Designing a helical minibinder against a fucose-specific lectin

The target is a fucose-specific lectin from fungi of the order Hypocreales.

Target sequence: MSSQLQDVATVATPLAKQDIVFHVQADFTIAYWSSKKQDENLREQYDTANLKVSGNYIKVNPELPILAAVAYENSGQDVVRVFYVGQDFTLRELRRVGEPGSKWYDGESLNSKEWDIDSKSGLTANIVKTGSMAQLKVFYQKKPNKLSVAYSVLNFVQDWEARDDWSNRANVTN

Starting binder, 76 residues: GLSEEEKFEKMQALLAEAEEVLKAGGEDAVAEIANLLLKADKIYNEAVKENPKAKEKFEAVFNEIFAVYVEAVRRQ

Computed backbone of the complex, before any changes:
């Protein structure tokens, strides 16, 4: 049956001024709704799109179909990053850089880490900017009742296309 | 305060220190280089605020320090 509500995650793009609501569809693929105008008083309908990487839908883990997302501006472009749980229960990322309609691609750096996430974990993300840098933080549980954080230090001085890398702290609570 | 030239020299010294920490390869290298990078970020922002035309020269050194940090993370 495909009638159950599924998780959503939302961002607002700083440059395009667009609300984007990511959701997991009944077939466990990722889709999103995008505002035409951010002002809800204008009563515009949202556009619908499927998230595809190289023409393929992205299937999240049906046992843990949760999402998180962040958006920020770097080097004159909107950056949208979406986090989900892979079929193997690892933390995974998708990115879109640029204007609405730009292509999505896998977050190779995070995906290559193959960091395990608990089958009952939550998932959320935040970004903290300080000076010319930021930390993008993805909070999850690797073990029940323990907080884990995957994080990447972002450099806003360089072109966004410069590579970043990820670290994690598997238990930051005791 | 430091002059622009003194800030630039201090930032170059932070780069040299980061490179030595990376070369030594101790278990605290990432944390040590991250601390040097934070100091470099502060200098960069102060220098560019005082003279926006200095941005490019300070950027170059800052980005070298950042590259050292990334390499330290990769070596873990």
């Amino acid at each position: 049956m495909s009638s159950q509500l599924q998780d959503v995650a939302t961002v607002a793009t700083p440059l395009a001024k667009q609300d984007i609501v990511f959701h997991v569809q009944a077939d466990f693929t990722i889709a999103y709704w995008s505002s035409k105008k951010q002002d809800e008083n204008l009563r515009e309908q949202y556009d619908t799109a499927n998230l595809k990487v190289s023409g393929n839908y992205i299937k999240v883990n049906p046992e843990l179909p949760i999402l998180a997302a962040v958006a920020y501006e770097n080097s004159g472009q909107d950056v949208v990053r979406v986090f989900y749980v892979g079929q193997d229960f690892t933390l995974r990322e998708l990115r879109r850089v640029g204007e609405p309609g730009s292509k999505w691609y896998d977050g190779e750096s995070l995906n290559s880490k193959e960091w395990d996430i608990d089958s009952k974990s939550g998932l959320t993300a935040n970004i903290v900017k300080t000076g010319s840098m930021a930390q993008l933080k993805v909070f999850y549980q690797k073990k029940p009742n323990k907080l884990s954080v995957a994080y990447s230090v972002l450099n806003f001085v360089q072109d966004w296309e410069a590579r970043d890398d990820w670290s994690n702290r598997a238990n930051v609570t005791n | 305060g430091l002059s622009e030239e003194e800030k630039f020299e201090k930032m170059q010294a932070l780069l040299a220190e980061a490179e030595e920490v990376l070369k030594a390869g101790g278990e605290d290298a990432v944390a040590e280089i991250a601390n040097l990078l934070l100091k470099a970020d502060k200098i960069y922002n102060e220098a560019v605020k005082e003279n926006p035309k200095a941005k490019e020269k300070f950027e170059a050194v800052f980005n070298e320090i950042f590259a050292v940090y990334v390499e330290a993370v990769r070596r873990q």

The target site combines strands and loops. It offers the nonpolar side chains of Met133, Val153 and Val157 among the polar Ser132, Asn155 and Gln158 and the charged Arg163 and Asp165. The binder faces it with helices 2 and 3. Throughout, residues numbered 130 or higher belong to the target. All structures and outcomes here are computed, and none has been checked by experiment.

1. Tyr44Ser, Glu59Thr and Val73Arg together are predicted to weaken binding greatly. In the starting binder, Tyr44 on helix 2 rests against target Ser132 and Val157, while on helix 3 Glu59 meets Val157 and Val73 meets Asp165. The variant cannot be placed reliably on the target. Losing the broad aromatic ring may matter, but the three effects cannot be separated.

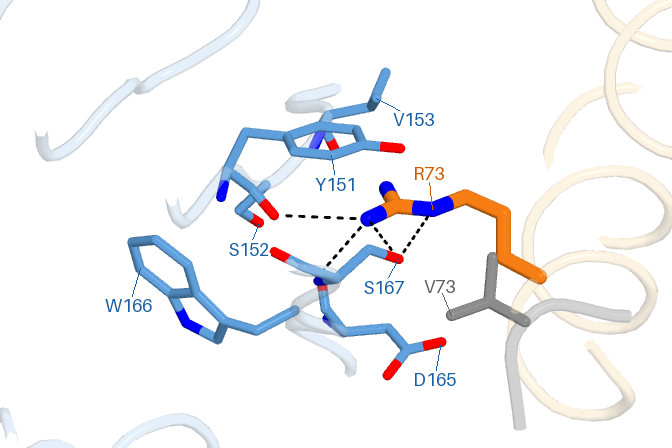
Val73Arg near target Tyr151, Val153, Asp165 and Ser167, with the old side chain gray, the new one orange and target residues blue. In every panel, a dashed line is a polar contact in that particular model; the description keeps to bonds found in a majority of the models.

2. Glu59Ala with Arg74Leu leaves predicted binding about the same. On helix 3, Ala59 only grazes target Val157, and Leu74 trades the arginine's contact with Asp165 for a faint one with Ser167. Binder Asp41 also shifts its packing from Met133 to Gly131. Neither long charged side chain appears essential here, and the starting design is retained.

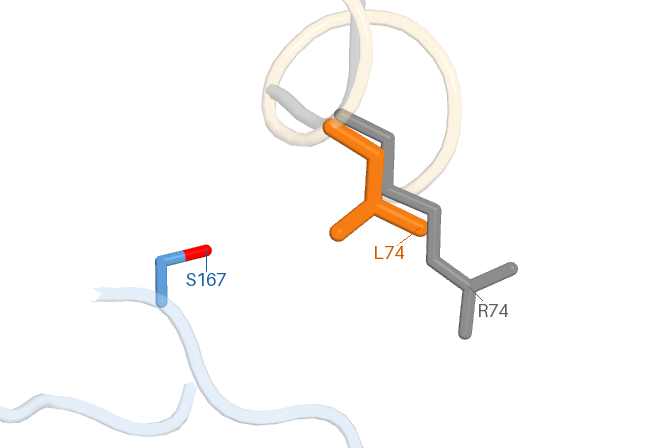
Arg74Leu beside target Ser167, with the old binder superimposed on the new pose.

3. A variant carrying Asp41Gln, Asn63Ser and Arg74Asp is far inferior by the score. Asp41, on helix 2, ordinarily hydrogen-bonds to both the backbone and side chain of target Ser132, and Asn63, on helix 3, to Asn155. No dependable binding arrangement emerges. Altered side-chain lengths could break these bonds, and Asp74 could repel target Asp165.

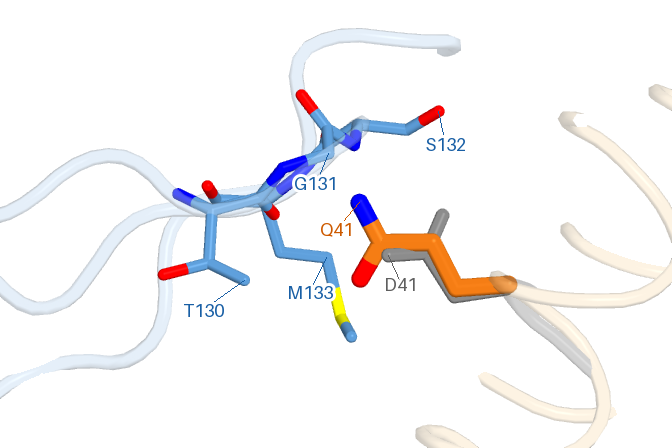
Asp41Gln near target Thr130 to Met133, with the variant superimposed on the earlier pose.

4. Tyr69His is predicted to impair binding. The tyrosine on helix 3 lies against target Val153, which the histidine scarcely reaches. A smaller, more polar ring probably covers this nonpolar side chain less well, and Tyr69 stays.

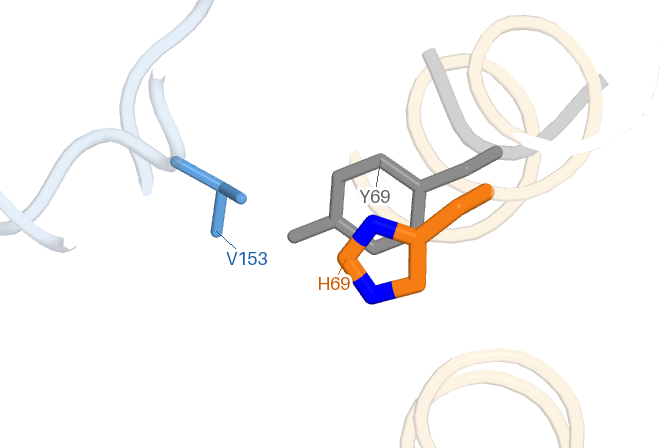
Tyr69His beside target Val153.

5. Val70Ser is predicted to strengthen binding. Valine at this helix 3 position makes no consistent target contact, whereas serine hydrogen-bonds to Asp165. A small hydroxyl donor suits a carboxylate, which likely explains the gain. This variant becomes the best design so far.

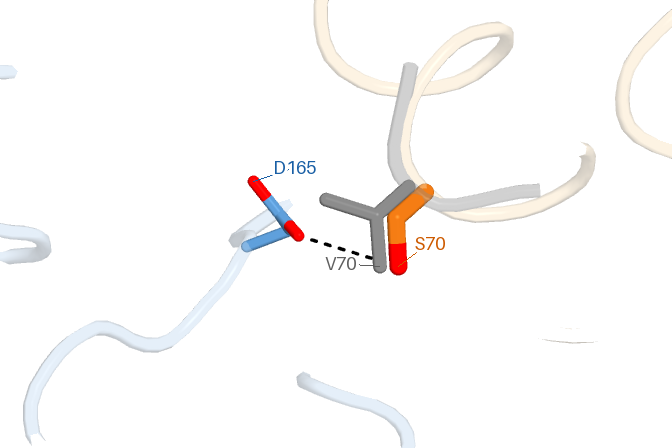
Val70Ser beside target Asp165.

6. Asp41Glu and Val73Ser are expected to hurt considerably. Glu41 hydrogen-bonds to the backbone of target Ser132 and Met133, but loses the aspartate's bond to the Ser132 side chain and its packing there. Ser73 exchanges packing against Asp165 for a hydrogen bond to Ser167. The new bonds apparently do not repay the lost fit, and neither substitution is kept.

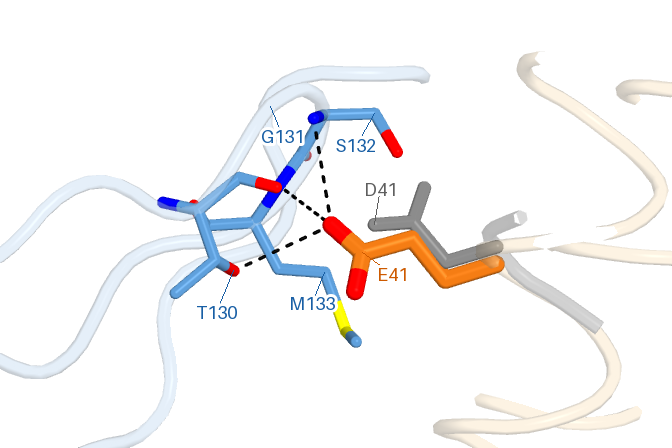
Asp41Glu with target Thr130 to Met133.

7. With Lys39Gln and Asp41Val, predicted binding weakens sharply. Position 39 on helix 2 has no lasting target contact before or after. Val41 still lies against target Ser132 and Met133, but its side chain cannot hydrogen-bond. Losing the bonds to Ser132 is a plausible cost in this setting, although an indirect effect of Gln39 cannot be excluded. The pair is dropped.

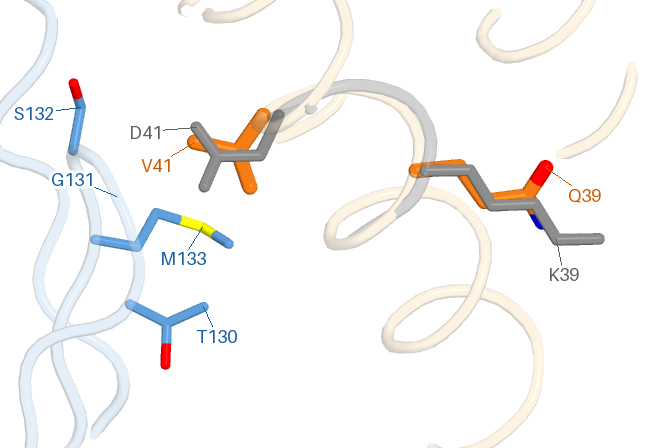
Asp41Val and Lys39Gln with target Thr130 to Met133.

8. Combining Asp41Glu with Ser70Tyr is predicted to impair binding severely. The substitutions alter the binder's hydrogen-bond partners for target Ser132 and Asp165 at once, and the modelled complex is too uncertain to show new contacts. Both replacements may be too long for these spots, and Asp41 and Ser70 remain.

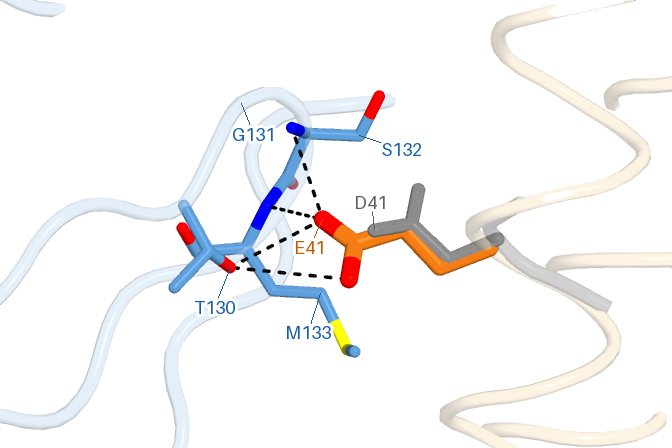
Asp41Glu beside target Gly131, Ser132 and Met133.

9. Leu37Phe, Glu59His and Arg74His give a variant that is much inferior by the score. Phe37 on helix 2 and His59 preserve contact with target Met133 and Val157, respectively. Arg74 forms a salt bridge with Asp165 in the best design so far, whereas His74 leans on Arg163. Binder Ser70 gains a hydrogen bond to Arg163, but Phe62 and Phe66 both leave Met133. The lost charge pair or disturbed packing may be responsible, and the variant is set aside.

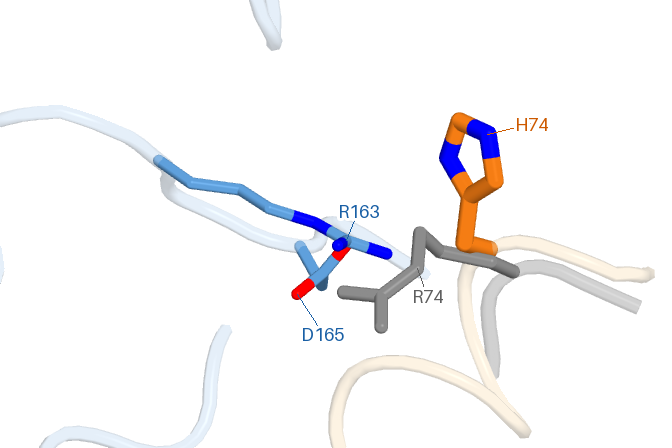
Arg74His with target Arg163 and Asp165.

10. Ile65Val makes no appreciable difference to predicted binding. Neither side chain at this helix 3 position steadily touches the target, so removing one carbon would be expected to matter little. Ile65 is retained.

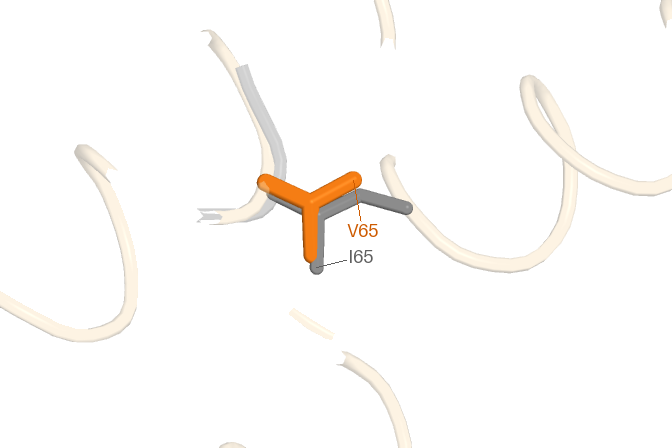
Ile65Val, with no target residue near enough to be drawn.

11. Ala34Leu, Asp41Val and Asn45Asp together are predicted to improve binding. All lie on helix 2. Leu34 reaches target Val153, where alanine has no steady contact. Val41 again keeps its packing and gives up the hydrogen bonds to Ser132. This time, however, Asp45 retains the asparagine's bond to Ser132, adds one to its backbone and touches Gly131. Binder Leu38 also meets Thr130, while Phe66 leaves Met133 and Arg74 loses its salt bridge. Comparison with variant 7 suggests that Asp45 takes over the role of Asp41, though the added packing of Leu34 may also offset the loss. All three substitutions are carried forward.

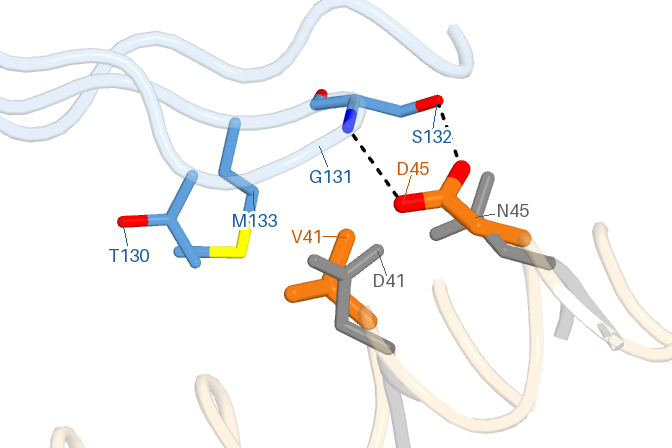
Asp41Val and Asn45Asp with target Thr130 to Met133.

12. Leu34Gln is expected to hurt greatly. The leucine's packing against target Val153 gives way to glancing contacts with Val153 and Gln135. Binder Leu38 loses Thr130, although Phe66 gains contact with Leu154 and the Arg74 salt bridge returns. Since glutamine is similar in size but polar, this single substitution suggests that nonpolar character matters at position 34. Leucine stays.

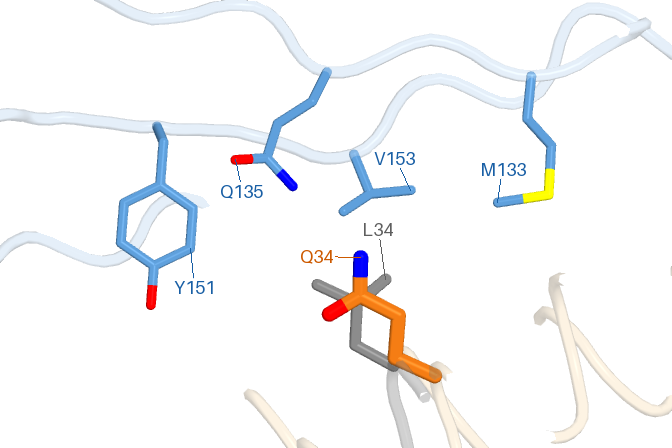
Leu34Gln among target Met133, Gln135, Tyr151 and Val153.

13. Leu38Gln with Glu59Gln is about level by the score. On helix 2, position 38 moves its contact from target Thr130 to Met133. Gln59 remains against Val157 and adds a hydrogen bond to its backbone, as an amide can. The extra bond brings no evident net benefit in this pair, which is not adopted.

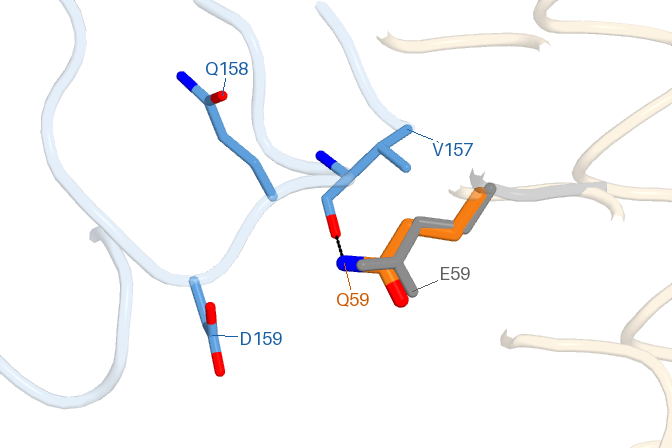
Glu59Gln with target Val157, Gln158 and Asp159.

14. Met11Leu and Leu38Val are expected to help. Position 11, on helix 1, has no steady target contact in either form. Val38 gives up packing against target Thr130 and only brushes Met133, while binder Phe62 loses its contact with Met133. These contacts do not explain the gain. Both substitutions are kept.

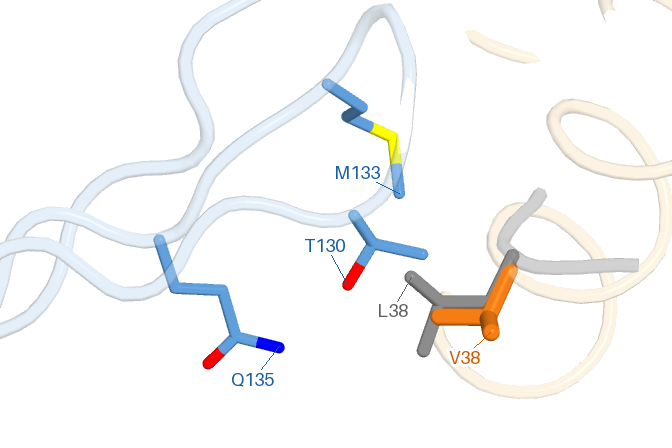
Leu38Val near target Thr130, Met133 and Gln135.

15. Val41Asp, Asp45His and Ser70Val are predicted to weaken binding drastically. They replace the valine lying against target Ser132 and Met133, the aspartate bonded to Ser132 and the serine bonded to Asp165. The variant has no trustworthy position on the target. Restoring Asp41 apparently cannot make up for removing the other two polar side chains, and the variant is discarded.

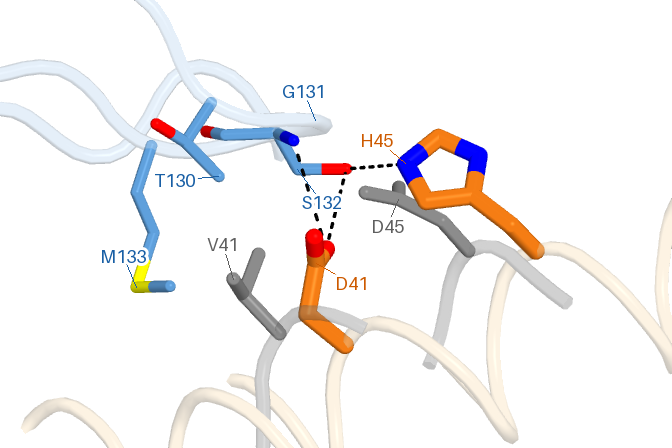
Val41Asp and Asp45His with target Thr130 to Met133.

The best design overall is variant 14, which carries Met11Leu, Ala34Leu, Leu38Val, Asp41Val, Asn45Asp and Val70Ser. It is far superior to the start by the score, and its interface is predicted with confidence.

Final sequence: GLSEEEKFEKLQALLAEAEEVLKAGGEDAVAEILNLLVKAVKIYDEAVKENPKAKEKFEAVFNEIFAVYSEAVRRQ

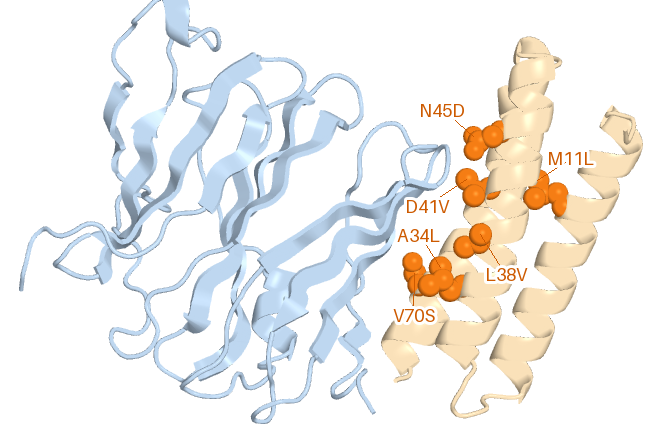
The final complex, with the target pale blue, the binder pale orange and side chains that differ from the start as orange spheres.

The predictions favor a binder that covers the target's nonpolar side chains with aliphatic and aromatic ones. Binder Leu34, Phe66 and Tyr69 cover Val153, Leu37 and Val41 cover Met133, and Tyr44 and Phe62 cover Val157. The clearest evidence concerns Val153, where either glutamine at binder position 34 or histidine at 69 is enough to weaken predicted binding.

Around this patch, the predictions favor short polar side chains: an aspartate that bonds to both the backbone and side chain of target Ser132, supplied by position 45 in the final design, and a serine at 70 for Asp165. Binder Asn63 bonds to Asn155, and Val73 and Arg74 also meet Asp165, though none is tested alone and Arg74 lies near the like charge of Arg163. Positions 59 and 65 appear more tolerant. The changes to avoid are polar replacements over Val153 and combinations that remove hydrogen bonds to Ser132 or Asp165 without a well-placed substitute.